# Mutating a minibinder against a polymerase beta nucleotidyltransferase domain

The target is a bacterial polymerase beta nucleotidyltransferase domain-containing protein.

Target sequence: MSEFLSTLPEEFQKDIYSAIEILKNAGCKEIFIFGSLVTGTYREDSDIDIAIKGCLPENYFALLGKLMTTLSRPVDLINLDREDPFSQYLEKEGDLYRVS

Starting binder: SKAEKFIRLLEVARGYRLTEKMLESLRIATDVILNPLPLTEDERRIIRERFQEAKVVAEAHIEEDRRNQ

Computed backbone of the complex, before any changes:
Amino acid sequence: MSEFLSTLPEEFQKDIYSAIEILKNAGCKEIFIFGSLVTGTYREDSDIDIAIKGCLPENYFALLGKLMTTLSRPVDLINLDREDPFSQYLEKEGDLYRVS
Amino acid sequence: SKAEKFIRLLEVARGYRLTEKMLESLRIATDVILNPLPLTEDERRIIRERFQEAKVVAEAHIEEDRRNQ
Repeated sequence: MSEFLSTLPEEFQKDIYSAIEILKNAGCKEIFIFGSLVTGTYREDSDIDIAIKGCLPENYFALLGKLMTTLSRPVDLINLDREDPFSQYLEKEGDLYRVS
Repeated sequence: SKAEKFIRLLEVARGYRLTEKMLESLRIATDVILNPLPLTEDERRIIRERFQEAKVVAEAHIEEDRRNQ
């Protein structure tokens, strides 16, 4: 358990742990959070922003669908292995916090 | 809302060149969203329409890729 995660409201913690379980069970190697949860600018209605590495690309949509129906709040899922401009920005200058 | 995010996902997926496995993954995700998520009738109709649109485009690309093998 990360000490950083324990500082978040319990509802966020529950959603993050659920996401970790789902993504790890699907074989994702690395799981990160980013955005307002990491920068501390979140609100009660903030999304969960998740980035992943080492997941089969064909599973992306099924994983996002399962996250959207399992988590209590909206979720973004970014596959860092695509290496598009946003993914590259996140790895170089973004506030990625590895949670698994 | 979760419905709005999924509708945008379907719109983005229509622009992708999906493999057969990715299309199946999208179909599974759509079924999951339509069953347990509390949606309005308009949201259900839009999601079904957007999935069908994405499916048609994806099937055309999959067939094109097969002919080019």

All structures and effects described here are computed predictions, and real binding may differ.

## Trial 1: L26H

Q: What does histidine do in place of L26, in the binder's second helix?

A: L26H is predicted to weaken binding. Leucine rests against target F61, whereas the variant cannot be placed reliably on the target. A polar ring is probably a poor partner for this hydrophobic residue. The starting binder remains the working design.

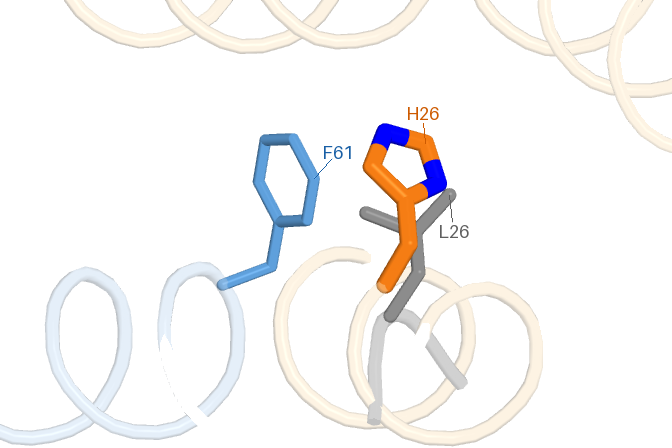
L26H beside target F61, with the old side chain gray, the new one orange and the target blue. In every panel, a dashed line is a polar contact in that particular model; the text goes by what most predictions agree on, which may be fewer bonds.

## Trial 2: I33H

Q: How does histidine fare farther along that helix, replacing I33?

A: The mutation is expected to hurt, so I33 stays. Isoleucine contacts target M68 and T69, and with histidine the binding arrangement becomes uncertain. This suggests that the patch prefers a nonpolar partner.

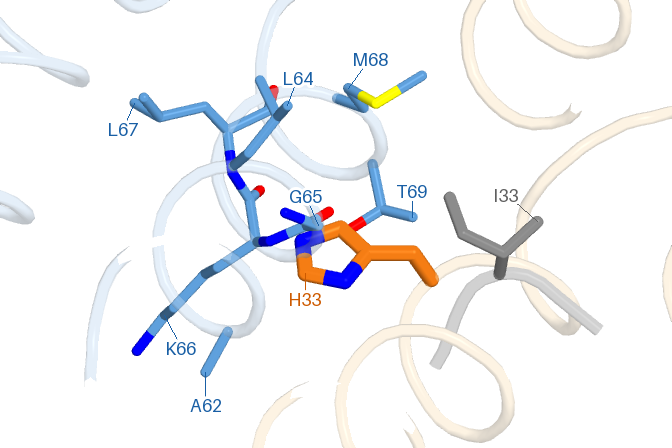
I33H overlaid on the earlier design's pose, near target G65, M68 and T69.

## Trial 3: M22N

Q: What happens when binder M22, in the second helix, becomes asparagine?

A: M22N underperforms in silico and is dropped. Methionine lies against target E58, but the variant has no dependable placement. The shorter, polar side chain may cover that surface less well.

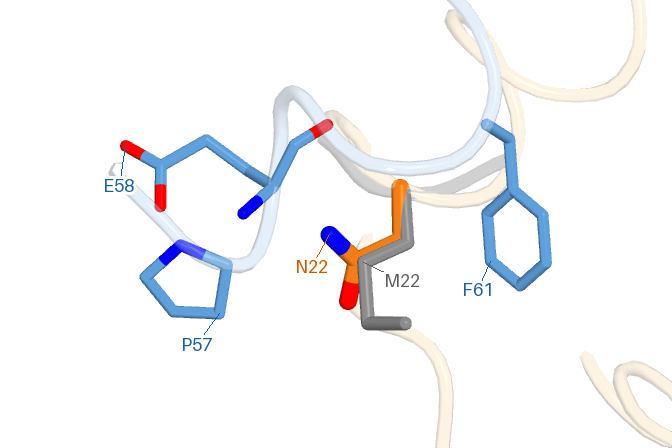
M22N with target P57, E58 and F61.

## Trial 4: S25F

Q: What is the effect of phenylalanine at binder S25, one turn along?

A: S25F is predicted to be deleterious, and serine is retained. Its hydroxyl hydrogen-bonds to the target backbone at E58 and A62. Phenylalanine lacks that group and is much bulkier, either of which could explain why no convincing complex emerges.

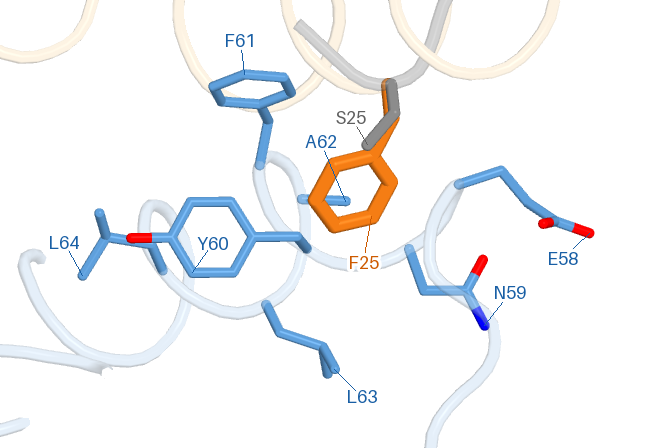
S25F superimposed on the earlier design's pose, near target E58, F61 and A62.

## Trial 5: M22K

Q: How does lysine compare with methionine at binder position 22?

A: M22K is predicted to diminish binding and is set aside. Methionine's neighbor, target E58, could in principle form a salt bridge with lysine, yet the variant finds no clear binding position. A nearby opposite charge does not guarantee a gain.

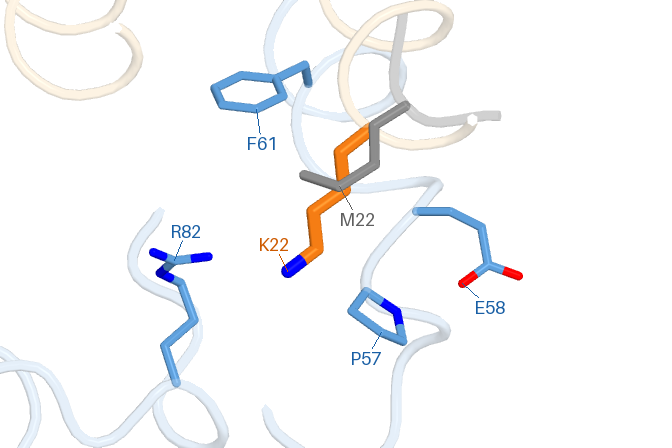
M22K with target P57, E58, F61 and R82.

## Trial 6: P36N

Q: What follows from replacing P36, at the end of the binder's second helix, with asparagine?

A: P36N is predicted to strengthen binding greatly and enters the working design. Both residues touch target T69, while binder A29 gains a contact with target F61. Proline restricts the backbone and lacks an amide hydrogen, so replacing it may let the helix settle better against the target.

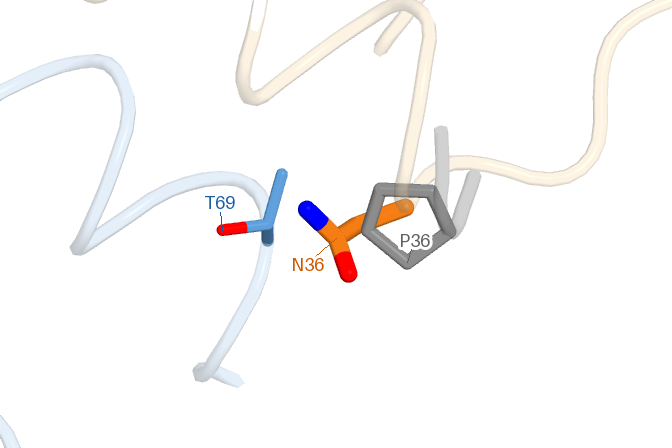
P36N beside target T69.

## Trial 7: K21G

Q: What if K21, early in the binder's second helix, becomes glycine?

A: K21G is predicted to be neutral and is not adopted. Lysine leans on target E58, which glycine only grazes, so that contact appears to contribute little.

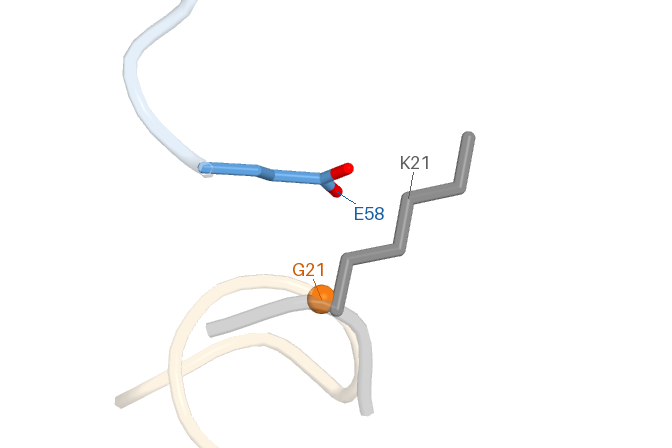
K21G beside target E58.

## Trial 8: K21A

Q: How does alanine do at the same position?

A: K21A is expected to make little difference, and K21 stays. Alanine still reaches target E58. Together with the glycine result, this suggests that neither lysine's length nor its charge is needed.

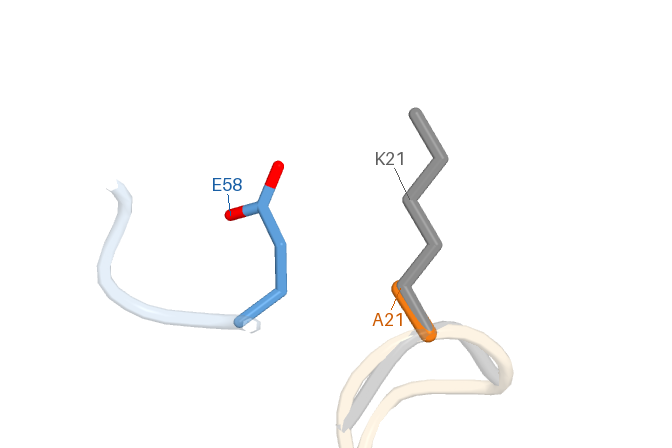
K21A beside target E58.

## Trial 9: A29I

Q: What does isoleucine do at A29, midway along the binder's second helix?

A: A29I is predicted to weaken binding sharply, so alanine is kept. Its methyl group sits against target F61, and the variant loses any reliable placement. There is probably too little room for a larger, branched side chain.

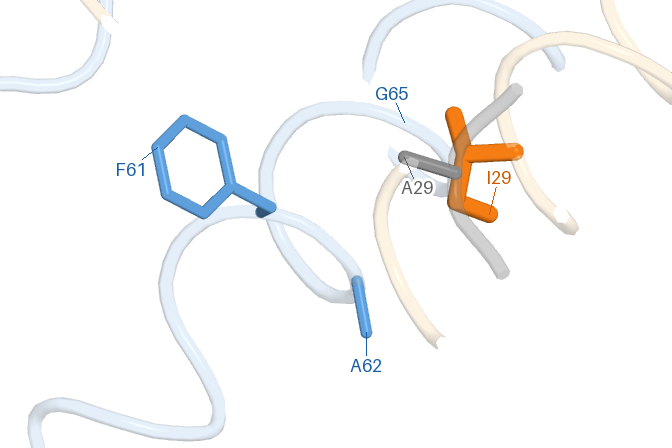
A29I with target F61, A62 and G65.

## Trial 10: V32L

Q: What comes of exchanging binder V32, in the second helix, for leucine?

A: V32L far outperforms the working design in silico and is carried forward with P36N. Valine touches target T69, whereas leucine lies against G65 and K66. Its extra reach may fill the space over G65, which has no side chain.

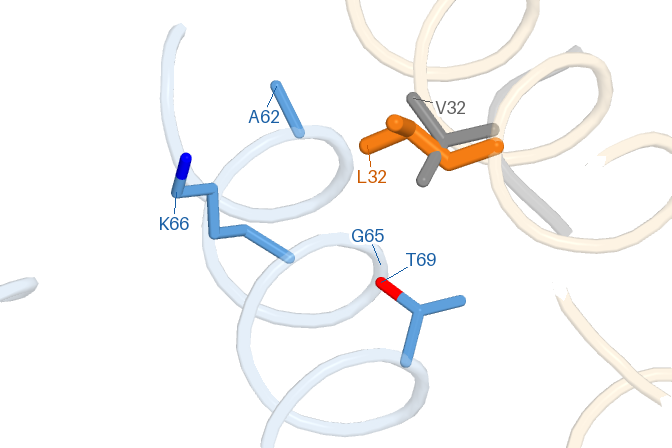
V32L with target A62, G65, K66 and T69.

## Trial 11: I33L

Q: How does leucine compare with its isomer at binder I33?

A: Predicted binding is about the same, and I33 remains. In the working design isoleucine contacts target M68; leucine keeps that contact and adds T69. Either aliphatic shape seems acceptable, and the added contact brings no clear gain.

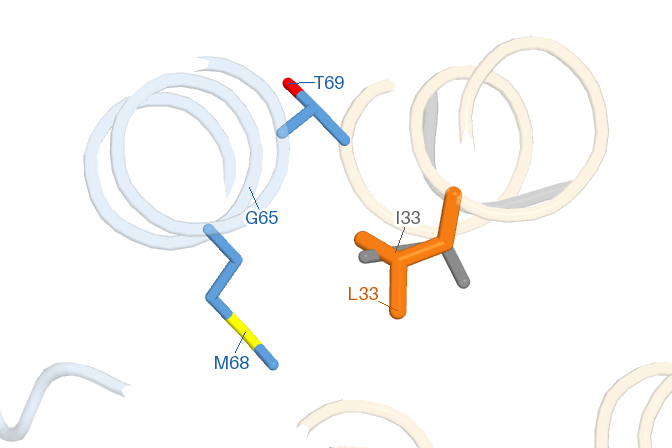
I33L with target G65, M68 and T69.

## Trial 12: L32M

Q: What happens when the binder's new L32 becomes methionine?

A: L32M is predicted to be neutral, so leucine stays. Methionine covers the same target residues, G65 and K66, although binder I28 loses touch with target A62. Both side chains extend farther than valine, supporting the idea that reach matters here.

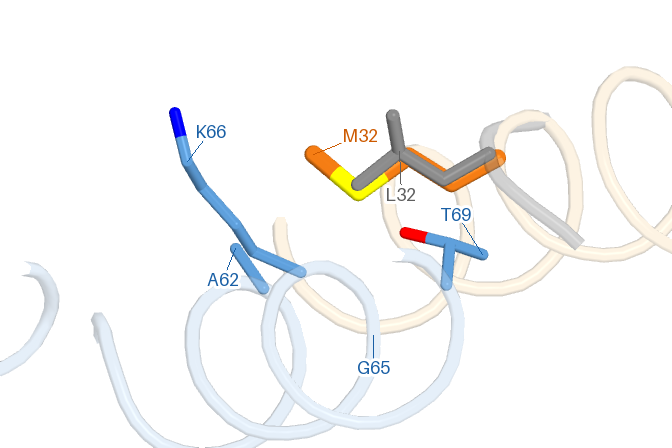
L32M with target A62, G65, K66 and T69.

## Trial 13: M22E

Q: What is the effect of glutamate at binder M22?

A: M22E is expected neither to help nor to hurt and is not kept. Methionine now touches target E58 and F61. Glutamate retains only E58, while binder K5 gains packing against target D47. The contacts do not explain why a like charge is tolerated when asparagine and lysine are not, though those trials precede P36N and V32L.

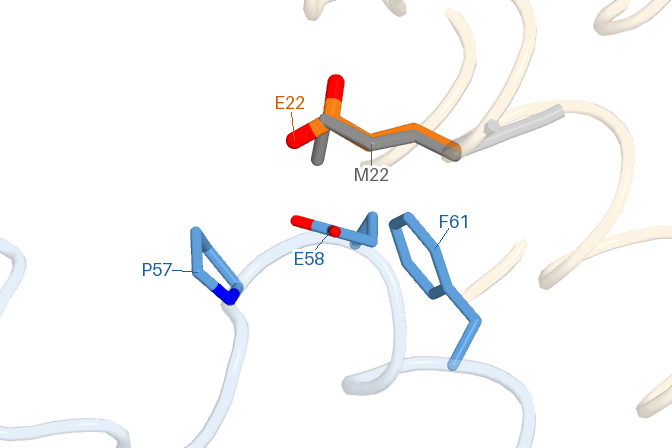
M22E with target P57, E58 and F61.

## Trial 14: L26V

Q: How does the smaller valine fare at binder L26?

A: L26V is predicted to diminish binding and is discarded. Valine still meets target F61, but binder A29 no longer does. Leucine's shape may help seat the neighboring turn against that ring.

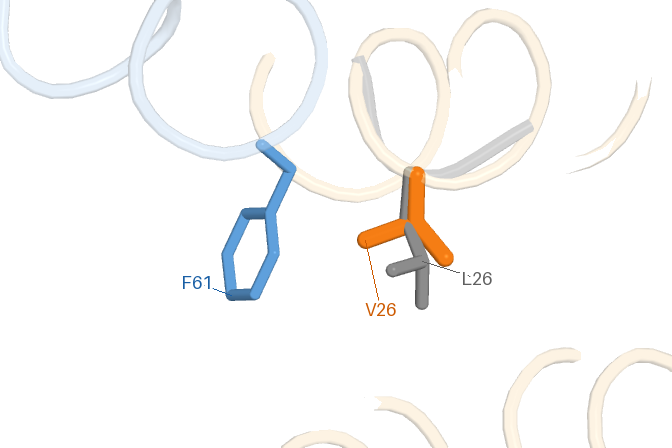
L26V beside target F61.

## Trial 15: L26Y

Q: What about the larger tyrosine at that position?

A: L26Y is predicted to be strongly deleterious, leaving leucine in place. Tyrosine keeps the contact with target F61, but binder A13 and A29 both lose theirs. Its bulk may disturb how the two helices enclose F61.

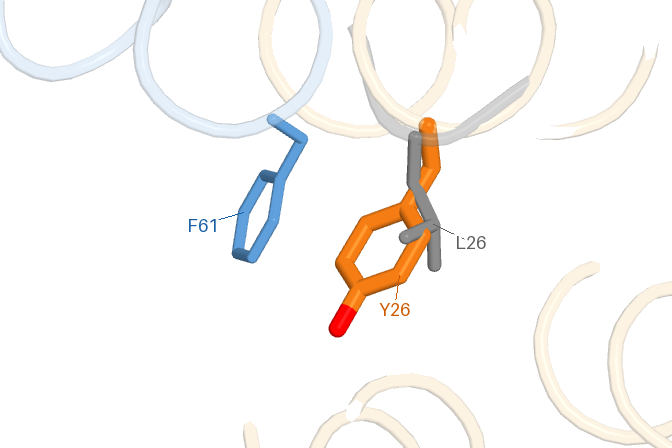
L26Y beside target F61.

## Trial 16: L9V

Q: What does valine do in place of L9, in the binder's first helix?

A: L9V is predicted to boost binding and joins the working design. Both side chains contact target F61 and L64, so the contacts alone do not explain the gain. The smaller residue may fit more comfortably.

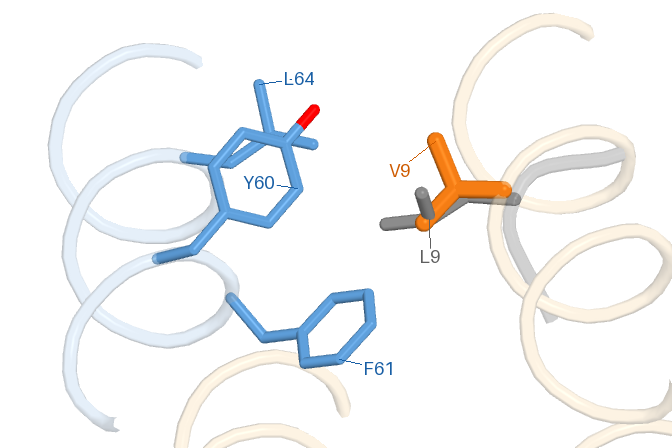
L9V with target Y60, F61 and L64.

## Trial 17: L26F

Q: How does phenylalanine perform at binder L26?

A: L26F underperforms by a wide margin in silico and is rejected. Like leucine, it touches target F61. Since it lacks tyrosine's hydroxyl, the ring's size or shape is the likelier problem in both variants.

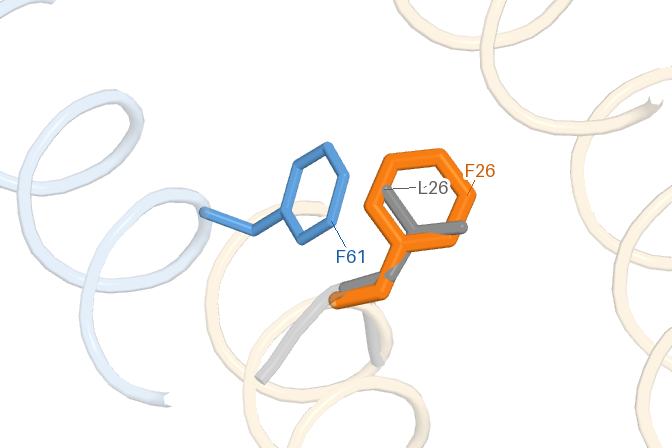
L26F beside target F61.

## What this target wants from a binder

The best design overall carries L9V, V32L and P36N, and it far outperforms the starting binder in silico.

Final binder: SKAEKFIRVLEVARGYRLTEKMLESLRIATDLILNNLPLTEDERRIIRERFQEAKVVAEAHIEEDRRNQ

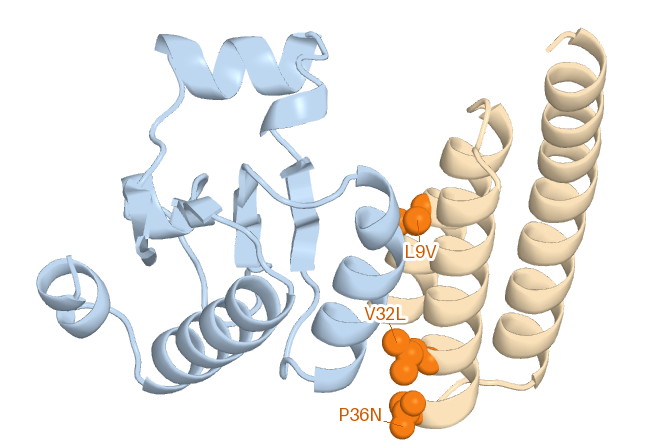
The final complex, with the target pale blue, the binder pale orange and side chains that differ from the start shown as orange spheres.

The predictions favor a closely fitted nonpolar pocket around target F61, formed by binder V9, A13, L18, L26 and A29. Valine is preferred to leucine at position 9, and alanine to isoleucine at 29. At 26, leucine beats the smaller, polar and aromatic replacements tried.

Farther along the target helix, they favor leucine or methionine at binder position 32, over target G65 and K66. Isoleucine or leucine suits binder position 33, against target M68, and asparagine is preferred to proline at 36, beside target T69.

Polar contacts surround this core in the modelled complex. Binder S25 hydrogen-bonds to the target backbone, as does K2. Binder K5 forms salt bridges with target D47 and D76, and binder Y16 hydrogen-bonds to target R82. Of these positions, only 25 is tested. Binder position 21 tolerates small residues, while methionine remains a sound choice at 22.

The predictions favor avoiding rings at binder position 26, added bulk at 25 and 29, histidine at 33 and, at least in the starting binder, asparagine or lysine at 22.